The target was a DUF1579 domain-containing protein from Lewinellaceae, with the sequence: MRLTLFLFSLTFLLAMHPAPSVQPPGTAWGQRPTTGPETDLNGIWVGHLLQNPGGIAPSFEFSMQLRHNGIFLKGTSFVRHGTIWAEMELSGFQLPNGTWKLTETKILRGEKPEDLSWCLKRYELVISYTPEGVVLHGPWWGNSGFGPCVPGSIRLLQLKKSA

The starting design was a minibinder of 92 residues: MKIFKFETDEGYNIKIEIDDDDKIDGAEVYDDDDDEELEVVLKGDSYVVVKKGGEQVLAIDIDFEDGTIDYVVFDEDDDDDELKEIELDEDE

In silico complex, binder last:
């Protein structure tokens, strides 16, 4: 009786329940830590950044260039919609549950109208293995010079170069 | 040999020894606020994991390319774990 009751008061004591309770069917919101050889996340990742209704656009071209060491990632992100674009410096780390927390730390360069402010984004990403390859995906949110951004999600596929 | 020492906001005191080949040669970690024993594990040339009771509480990477020490503390009381960064050339 004691162990079960402890879960109610301090959910993390005996609550070895990572937040799988919010997982919809077919969603890879992680609960199972990766226990095998670590996936190599180095390289260029390409895909899309989606923004929920009320934002600037529903979809942006989006990519990341990542360096990976252990539980650490460093690199850059690139976002573009038409003629507006930005490149940001980013870094991040992996939580014990396998989720990657990434943060954009500054805008390196970009092109935009004067009345637009780019979002410096935070991410919570998980790895999925698909027939297309290795995918990083999850929500993003953040802040701009105008306050909190309309958030959304990303999906990136790892590219490998051949020589 | 270079020696880097720093303290985290959570009260961890870290000492890292780096040899002449830019490899971690040793690491010591103390927790000012807790008597529980820490396990310090060196991984590869530039990466340190610290465990308390089998749980990872601290990870450290020396990024010789950027000249930084990057670290994260996993704090059970605060779910705002953040990557922290220290420049290698500021100490010792």
């Amino acid at each position: 009786m004691r162990l079960t009751l402890f879960l109610f008061s301090l959910t993390f004591l005996l609550a070895m329940h990572p937040a799988p309770s919010v997982q919809p069917p077919g969603t890879a919101w992680g609960q199972r830590p990766t226990t095998g050889p670590e996936t190599d996340l180095n390289g260029i990742w390409v895909g899309h950044l989606l923004q929920n209704p009320g934002g600037i656009a529903p979809s942006f071209e989006f990519s990341m260039q990542l360096r990976h060491n252990g539980i650490f990632l460093k690199g850059t992100s690139f976002v573009r919609h038409g003629t507006i674009w930005a490149e940001m410096e980013l870094s991040g780390f992996q939580l014990p549950n396998g989720t990657w927390k990434l943060t954009e730390t500054k805008i390196l360069r970009g092109e935009k109208p004067e009345d637009l402010s780019w979002c410096l984004k935070r991410y919570e990403l998980v790895i999925s293995y698909t027939p297309e390859g290795v995918v990083l995906h999850g929500p993003w949110w953040g802040n701009s010079g105008f306050g909190p951004c309309v958030p959304g999600s990303i999906r990136l596929l790892q590219l490998k170069k051949s020589a | 040999m270079k020696i880097f020492k720093f303290e985290t906001d959570e009260g961890y005191n870290i000492k890292i020894e780096i040899d002449d080949d830019d490899k971690i040669d040793g690491a010591e970690v103390y927790d000012d606020d807790d008597d529980e024993e820490l396990e310090v594990v060196l991984k590869g040339d530039s990466y340190v994991v610290v465990k308390k009771g089998g749980e990872q509480v601290l990870a450290i990477d020396i990024d010789f390319e950027d000249g930084t020490i990057d670290y994260v503390v996993f704090d059970e009381d605060d779910d705002d774990d953040e990557l922290k960064e220290i420049e290698l050339d500021e100490d010792e």

The site on the target had a hydrophobic part, formed by Ile71, Phe72, Phe93, Leu95 and Pro96, and a basic part, formed by Arg67 and Lys74. The binder covered the first with Tyr47, Ala59, Val72, Phe74 and Leu83, and met the second with salt bridges from Asp63, Glu65, Asp66, Asp70 and Glu85. All structures and effects on binding described here were computed rather than measured. Each trial mutated the best design so far, called the reference, and was judged against it.

The first trial made two changes to the binder, Glu65Asp and Val72Thr. Glu65, in a loop, had formed a salt bridge with target Arg67, while Val72, on strand 8, had rested against target Phe72 and Phe93. The predicted outcome for binding was a large decline, and the variant could not be placed reliably on the target. A hydroxyl among aromatic rings or a shortened reach to the arginine could each have been responsible.

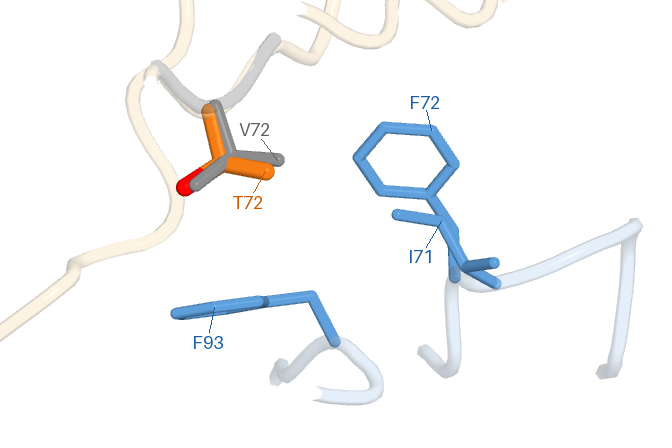
Val72Thr overlaid on the reference pose, with the old side chain gray, the new one orange, and target Ile71, Phe72 and Phe93 blue. Throughout, dashed lines are the polar contacts of just the one model drawn; the description keeps to bonds found in a majority of the models.

The second trial swapped in Tyr71Val on strand 8, where the tyrosine had only grazed target Phe72. The design ended up a weaker binder in the prediction, with no dependable pose. So marginal a contact did not explain the loss, although the ring may have supported the binder's own fold.

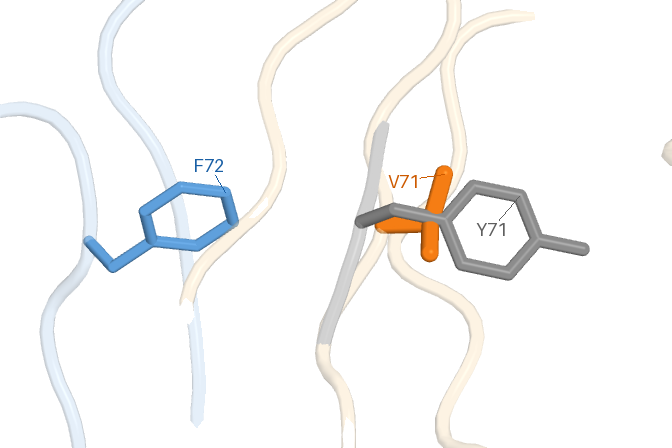
Tyr71Val beside target Phe72.

The third trial combined the loop mutations Phe74Leu and Glu76Gln. Phe74 had lain against target Ile71, Phe93, Leu95 and Pro96, whereas Glu76 had no lasting partner. Variant and reference were predicted to bind about equally. Leu74 only brushed target Ile71, but the binder shifted, bringing its Tyr47 against target Asn69 and its Leu83 against target Phe93. These gains may have offset the loss of the ring. Neither mutation was kept.

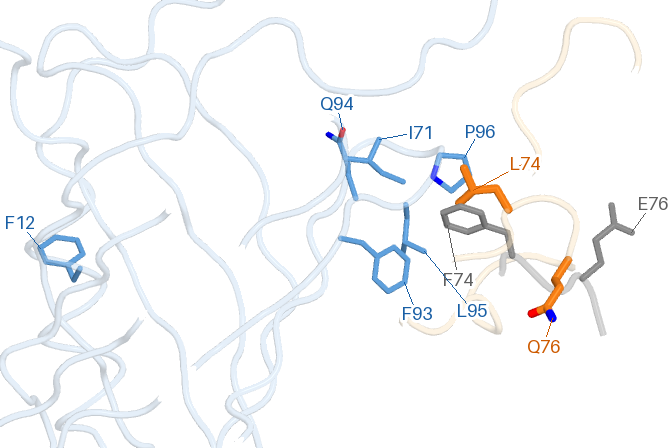
Phe74Leu and Glu76Gln, with target Ile71, Phe93, Leu95 and Pro96.

In the fourth trial the changes were Asp63Glu and Phe74Arg. Asp63, on strand 7, had bridged target Arg67 and Lys74, and Phe74 had covered the hydrophobic patch. The computed result was a steep decline in binding, without a credible pose. Burying a charge in that patch would probably be costly, though the longer acid might also have disturbed the salt bridges.

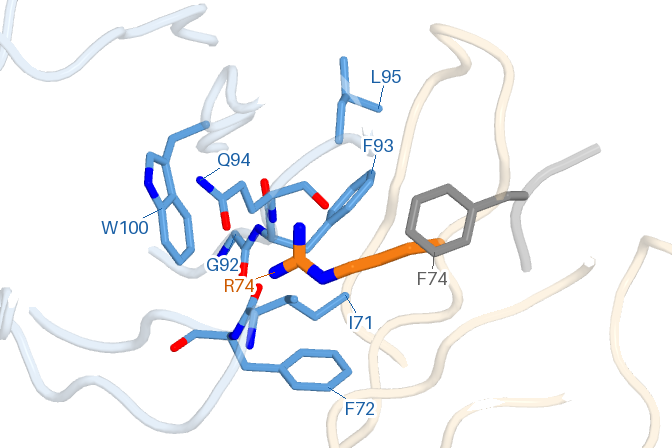
Phe74Arg overlaid on the reference pose, near target Ile71, Phe72, Phe93 and Leu95.

The fifth trial introduced Glu37Trp on strand 4 and Leu42Arg on strand 5, where neither original residue had touched the target consistently. The design came out as a stronger predicted binder and became the reference. In a shifted pose, binder Arg42, Val40 and Val48 all lay against target Trp29, and binder Glu65 packed against target Arg67. Arginine pairs well with an indole ring, so recruiting Trp29 was a plausible source of the gain. Trp37 made no persistent contact, but its share was not tested separately.

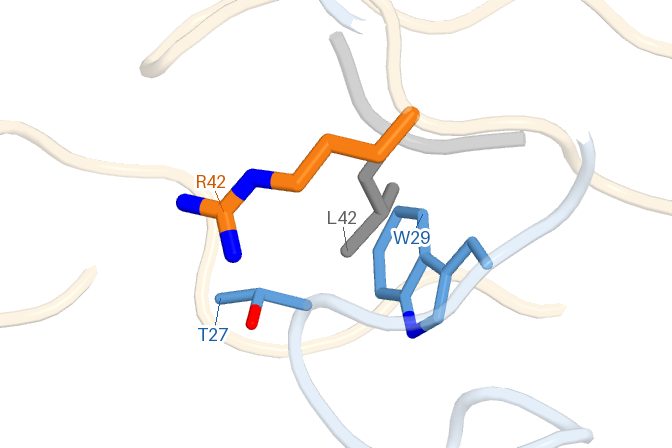
Leu42Arg with target Thr27 and Trp29, the earlier binder overlaid on the new pose.

The sixth trial paired Gly26Arg, on strand 3, with Asp70Asn, on strand 8. The glycine had skimmed target Trp29, and the aspartate had touched target Phe72 while forming a salt bridge with target Lys74. Against the reference, the variant was predicted to bind more weakly. Arg26 made only glancing contact with target Thr27 and Trp29. Asn70 kept its packing but exchanged the salt bridge for a hydrogen bond, so lost charge complementarity was one likely cause.

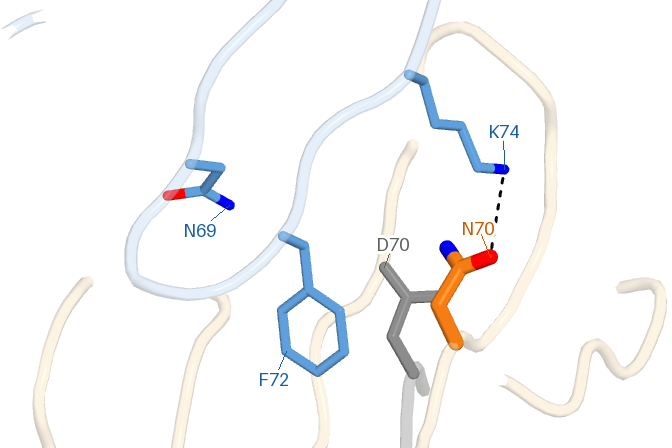
Asp70Asn with target Asn69, Phe72 and Lys74.

The seventh trial altered the binder by Ala27Val on strand 3 and Ile60Arg on strand 7. The original residues had lightly touched target Trp29 and Phe72, respectively. Modelled binding fell sharply, and no trustworthy pose emerged. Those light contacts hardly accounted for the fall, and added bulk or charge may instead have upset the binder's own packing.

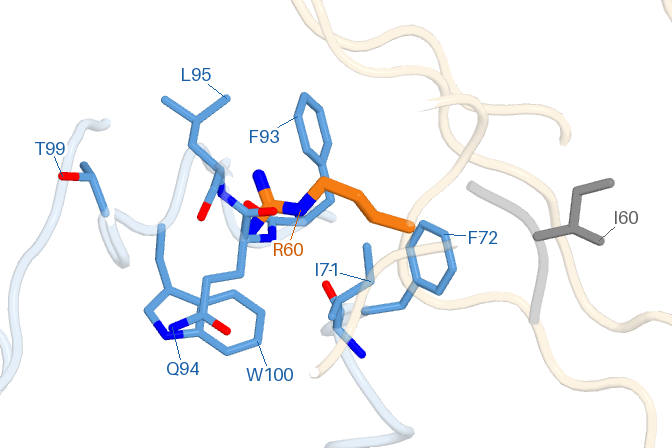
Ile60Arg overlaid on the reference pose, with target Ile71, Phe72, Phe93 and Leu95.

The eighth trial swapped in Arg42Gln and Phe74Trp. In the reference, Arg42 had leaned on target Trp29, and Phe74 on target Phe93 and Leu95. The binder ended up with weaker predicted affinity. Trp74 reached target Ile71, Leu95 and Pro96, but the pose moved, and binder positions 40, 42 and 48 all lost their hold on target Trp29. The hydrogen bond from binder Thr68 to target Lys74 also disappeared. Leaving Trp29 probably contributed, whichever mutation caused it.

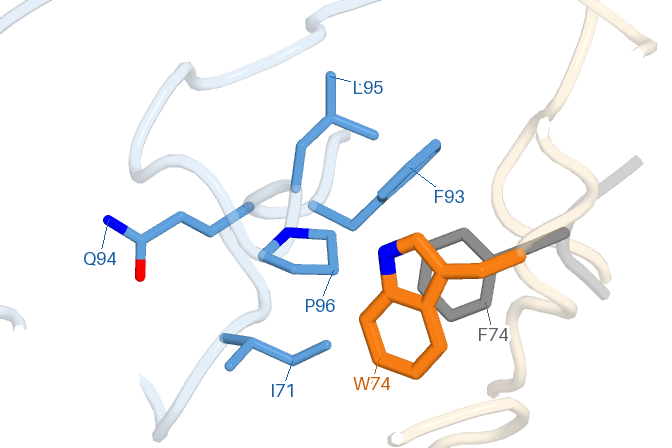
Phe74Trp with target Ile71, Phe93, Leu95 and Pro96.

The ninth trial joined Gly26His to the loop mutation Gln56Leu, at positions that had been in faint contact with target Trp29 and Pro96, respectively. Set beside the reference, the variant had about the same computed affinity and was not retained. Both new side chains packed against those partners in a shifted pose, so closer contact at these margins apparently brought no net benefit.

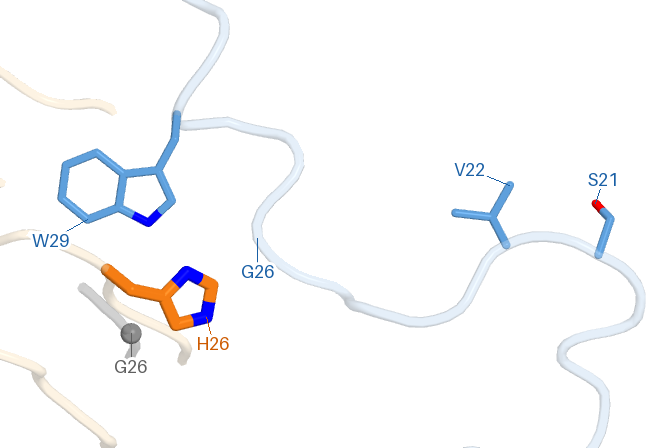
Binder Gly26His with target Ser21, Val22 and Trp29.

The changes in the tenth trial were Asp66Glu and Phe74Tyr. Asp66, in a loop, had paired with target Arg67 and Lys74, while Phe74 had contacted target Phe93 and Leu95. The predicted outcome was essentially no change, and the reference stood. Glu66 preserved the salt bridges. Tyr74 kept the ring's contacts, reached target Pro96 and hydrogen-bonded to the backbone of target Gln94, although binder Val40 left target Trp29. Conserving charge and aromatic character seemed sufficient to maintain the interface.

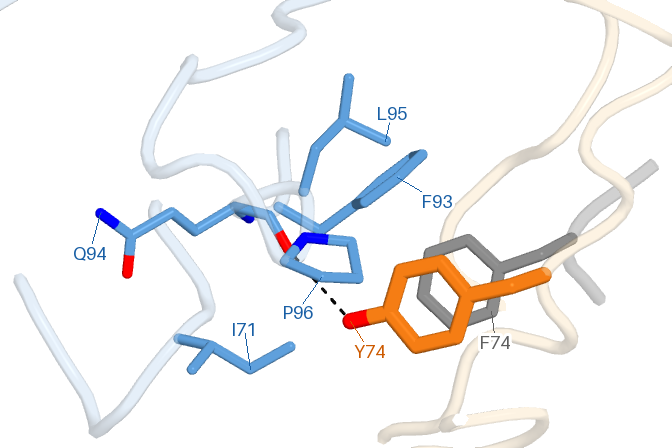
Phe74Tyr with target Phe93, Gln94, Leu95 and Pro96.

The eleventh trial brought in Glu17Asn and Asp63Arg. Glu17, on strand 2, had no regular contact with the target, whereas Asp63 had engaged target Arg67 and Lys74. The design emerged as a far weaker predicted binder, with no reliable placement. Repulsion between the new arginine and those basic residues was the likeliest explanation, though the charge reversal was not tested alone.

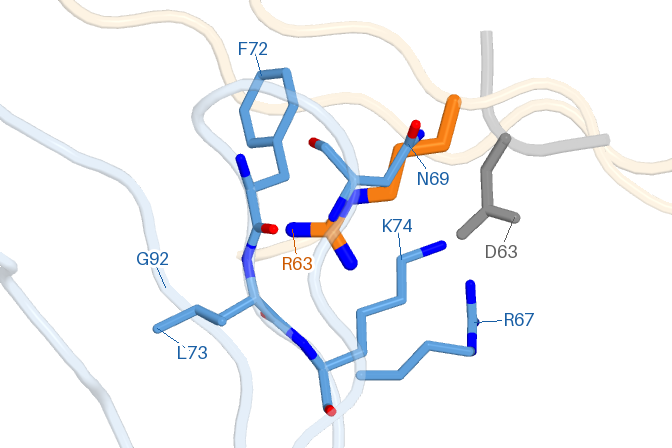
Asp63Arg overlaid on the reference pose, with target Arg67, Asn69, Phe72 and Lys74.

The twelfth trial combined Arg42His and Val72Leu. Arg42 had rested on target Trp29, and Val72 on target Phe72 and Phe93. Relative to the reference, the variant was computed to bind much more weakly. Both replacements kept their partners, while a backbone hydrogen bond between binder Asp79 and target Lys101 was lost. The contacts did little to explain so large an effect, but leucine may have fitted the aromatic surface less well than the more compact valine.

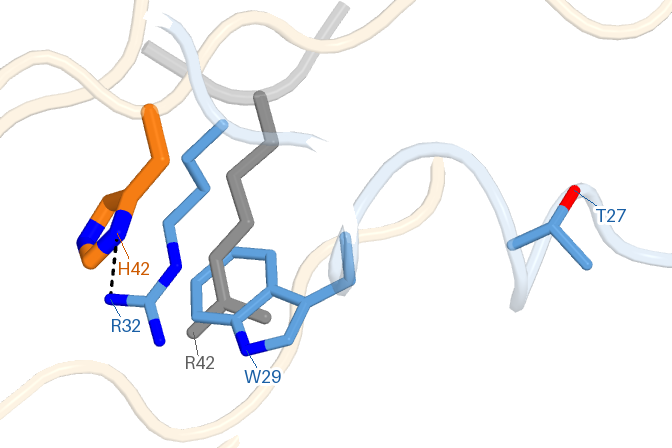
Arg42His with target Thr27, Trp29 and Arg32.

A single change was made in the thirteenth trial, Asp61Ala. This strand 7 aspartate had pressed against target Asn69 and Phe72 without forming a salt bridge. The predicted outcome was a large improvement, and the variant became the reference. Ala61 stayed against target Phe72 as the pose shifted, and binder Gln56 settled on target Pro96. Contacts from binder Arg42, Tyr47 and Thr68 to target Trp29, Ile71 and Lys74, respectively, were lost. The methyl group probably spared the cost of stripping water from a carboxylate beside an aromatic ring.

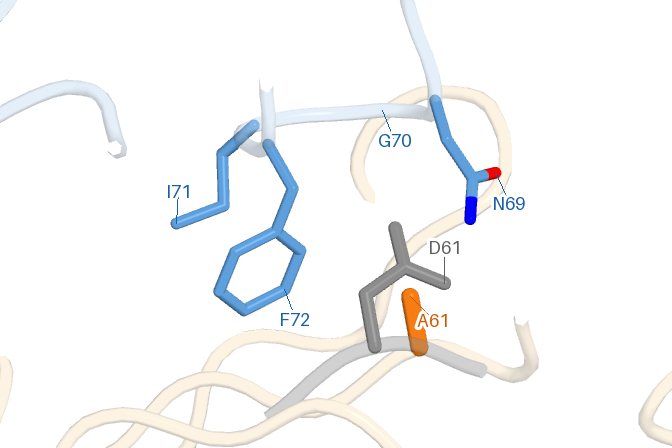
Asp61Ala with target Asn69, Gly70, Ile71 and Phe72.

The fourteenth trial swapped Arg42Thr and Lys43Ile into strand 5. By then Arg42 lay against target Thr34, and Lys43 against target Ile71. The binder ended up far weaker in the prediction. Thr42 only grazed target Thr27 and Trp29, Ile43 found no stable partner, and binder Gln56 left target Pro96 as the pose moved. Short, branched side chains seemed to lack the necessary reach, and hydrogen bonds gained elsewhere evidently did not compensate.

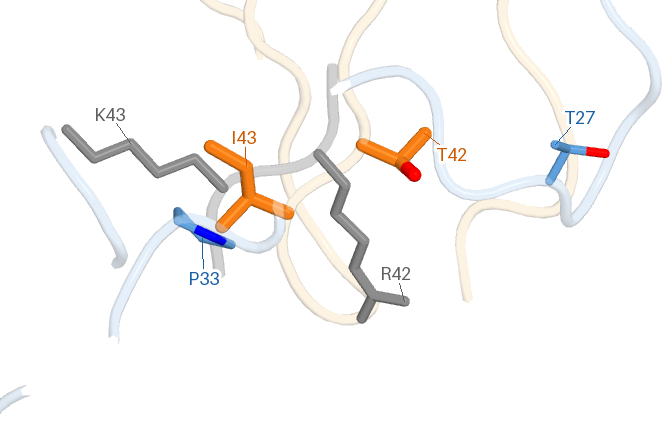
Arg42Thr and Lys43Ile with target Thr27 and Pro33, the earlier binder overlaid on the new pose.

The fifteenth trial paired Glu28Tyr on strand 3 with Ala59Gly on strand 7. Glu28 had made no sustained contact, and Ala59 had touched target Ile71. Compared with the reference, the variant was predicted to bind more tightly and took its place. Tyr28 just reached target Pro24, and Gly59 lightly met target Ile71 and Phe72. These slight contacts left the gain unexplained, although the accompanying shift may have seated the binder better.

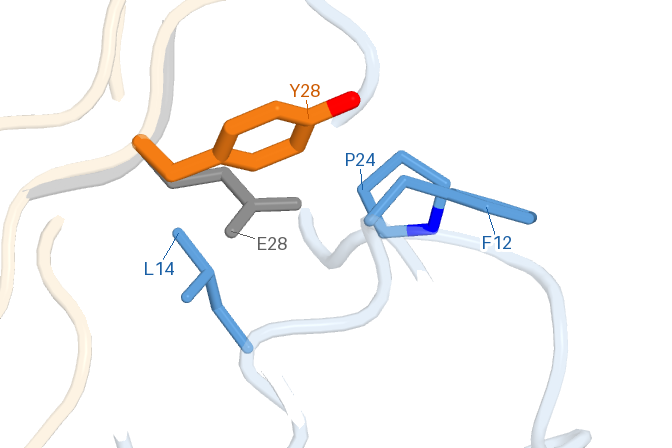
Glu28Tyr with target Phe12, Leu14 and Pro24, the earlier binder overlaid on the new pose.

In the sixteenth trial the binder received Asp70Gly and Phe74Tyr. Asp70 had touched target Phe72 and paired with target Lys74, while Phe74 had covered target Ile71, Phe93, Leu95 and Pro96. The computed outcome was a large decline in binding. In the shifted pose, Gly70 had no salt bridge and scarcely met target Phe72, while Tyr74 lost target Ile71 but again bonded to the backbone of target Gln94. Because tyrosine had been tolerated in an earlier background, removal of the aspartate was the more probable cause.

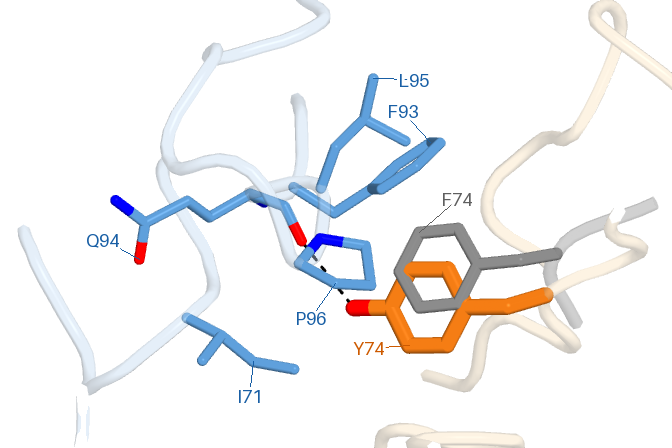
Phe74Tyr with target Ile71, Phe93, Gln94, Leu95 and Pro96.

The best design overall came from the fifteenth trial and carried Glu28Tyr, Glu37Trp, Leu42Arg, Ala59Gly and Asp61Ala. Its interface was modelled with confidence, and its predicted binding was far better than that of the starting design. Its sequence was: MKIFKFETDEGYNIKIEIDDDDKIDGAYVYDDDDDEWLEVVRKGDSYVVVKKGGEQVLGIAIDFEDGTIDYVVFDEDDDDDELKEIELDEDE

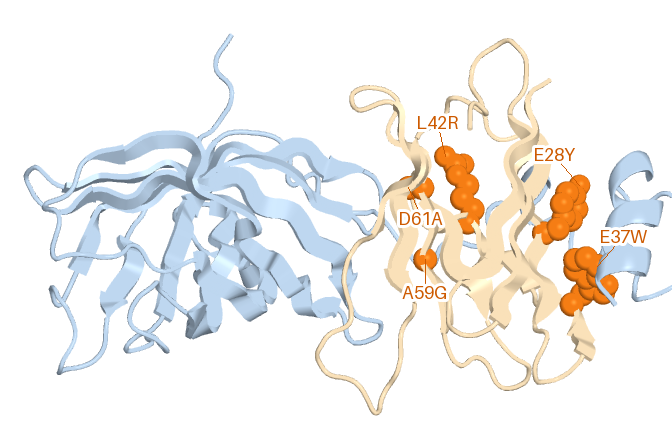
The whole final complex, with the target pale blue, the binder pale orange and the side chains that differ from the start as orange spheres.

The predictions favored a binder that kept its charged and hydrophobic contacts well sorted. Acids at binder positions 63, 65, 66, 70 and 85 faced target Arg67 and Lys74. Binder Ala61, Val72 and Leu83 covered target Phe72, and the small, uncharged residue at position 61 was the only gain traced to a single mutation. Binder Phe74 spanned target Ile71, Phe93, Leu95 and Pro96, with leucine and tyrosine each tolerated there in one pairing. At the margins of the final interface, binder Tyr30 and Trp37 met target Met16, binder Val40 met target Trp29, and binder Lys43 and Val48 met target Ile71. Long side chains appeared preferable at binder positions 42 and 43.

The predictions disfavored Tyr71Val in the binder, as well as variants that removed the acid at 63 or 70, replaced Val72, or put arginine at 60 or 74. Apart from Tyr71Val, these cautions rested on paired mutations and remained inferences about the individual positions.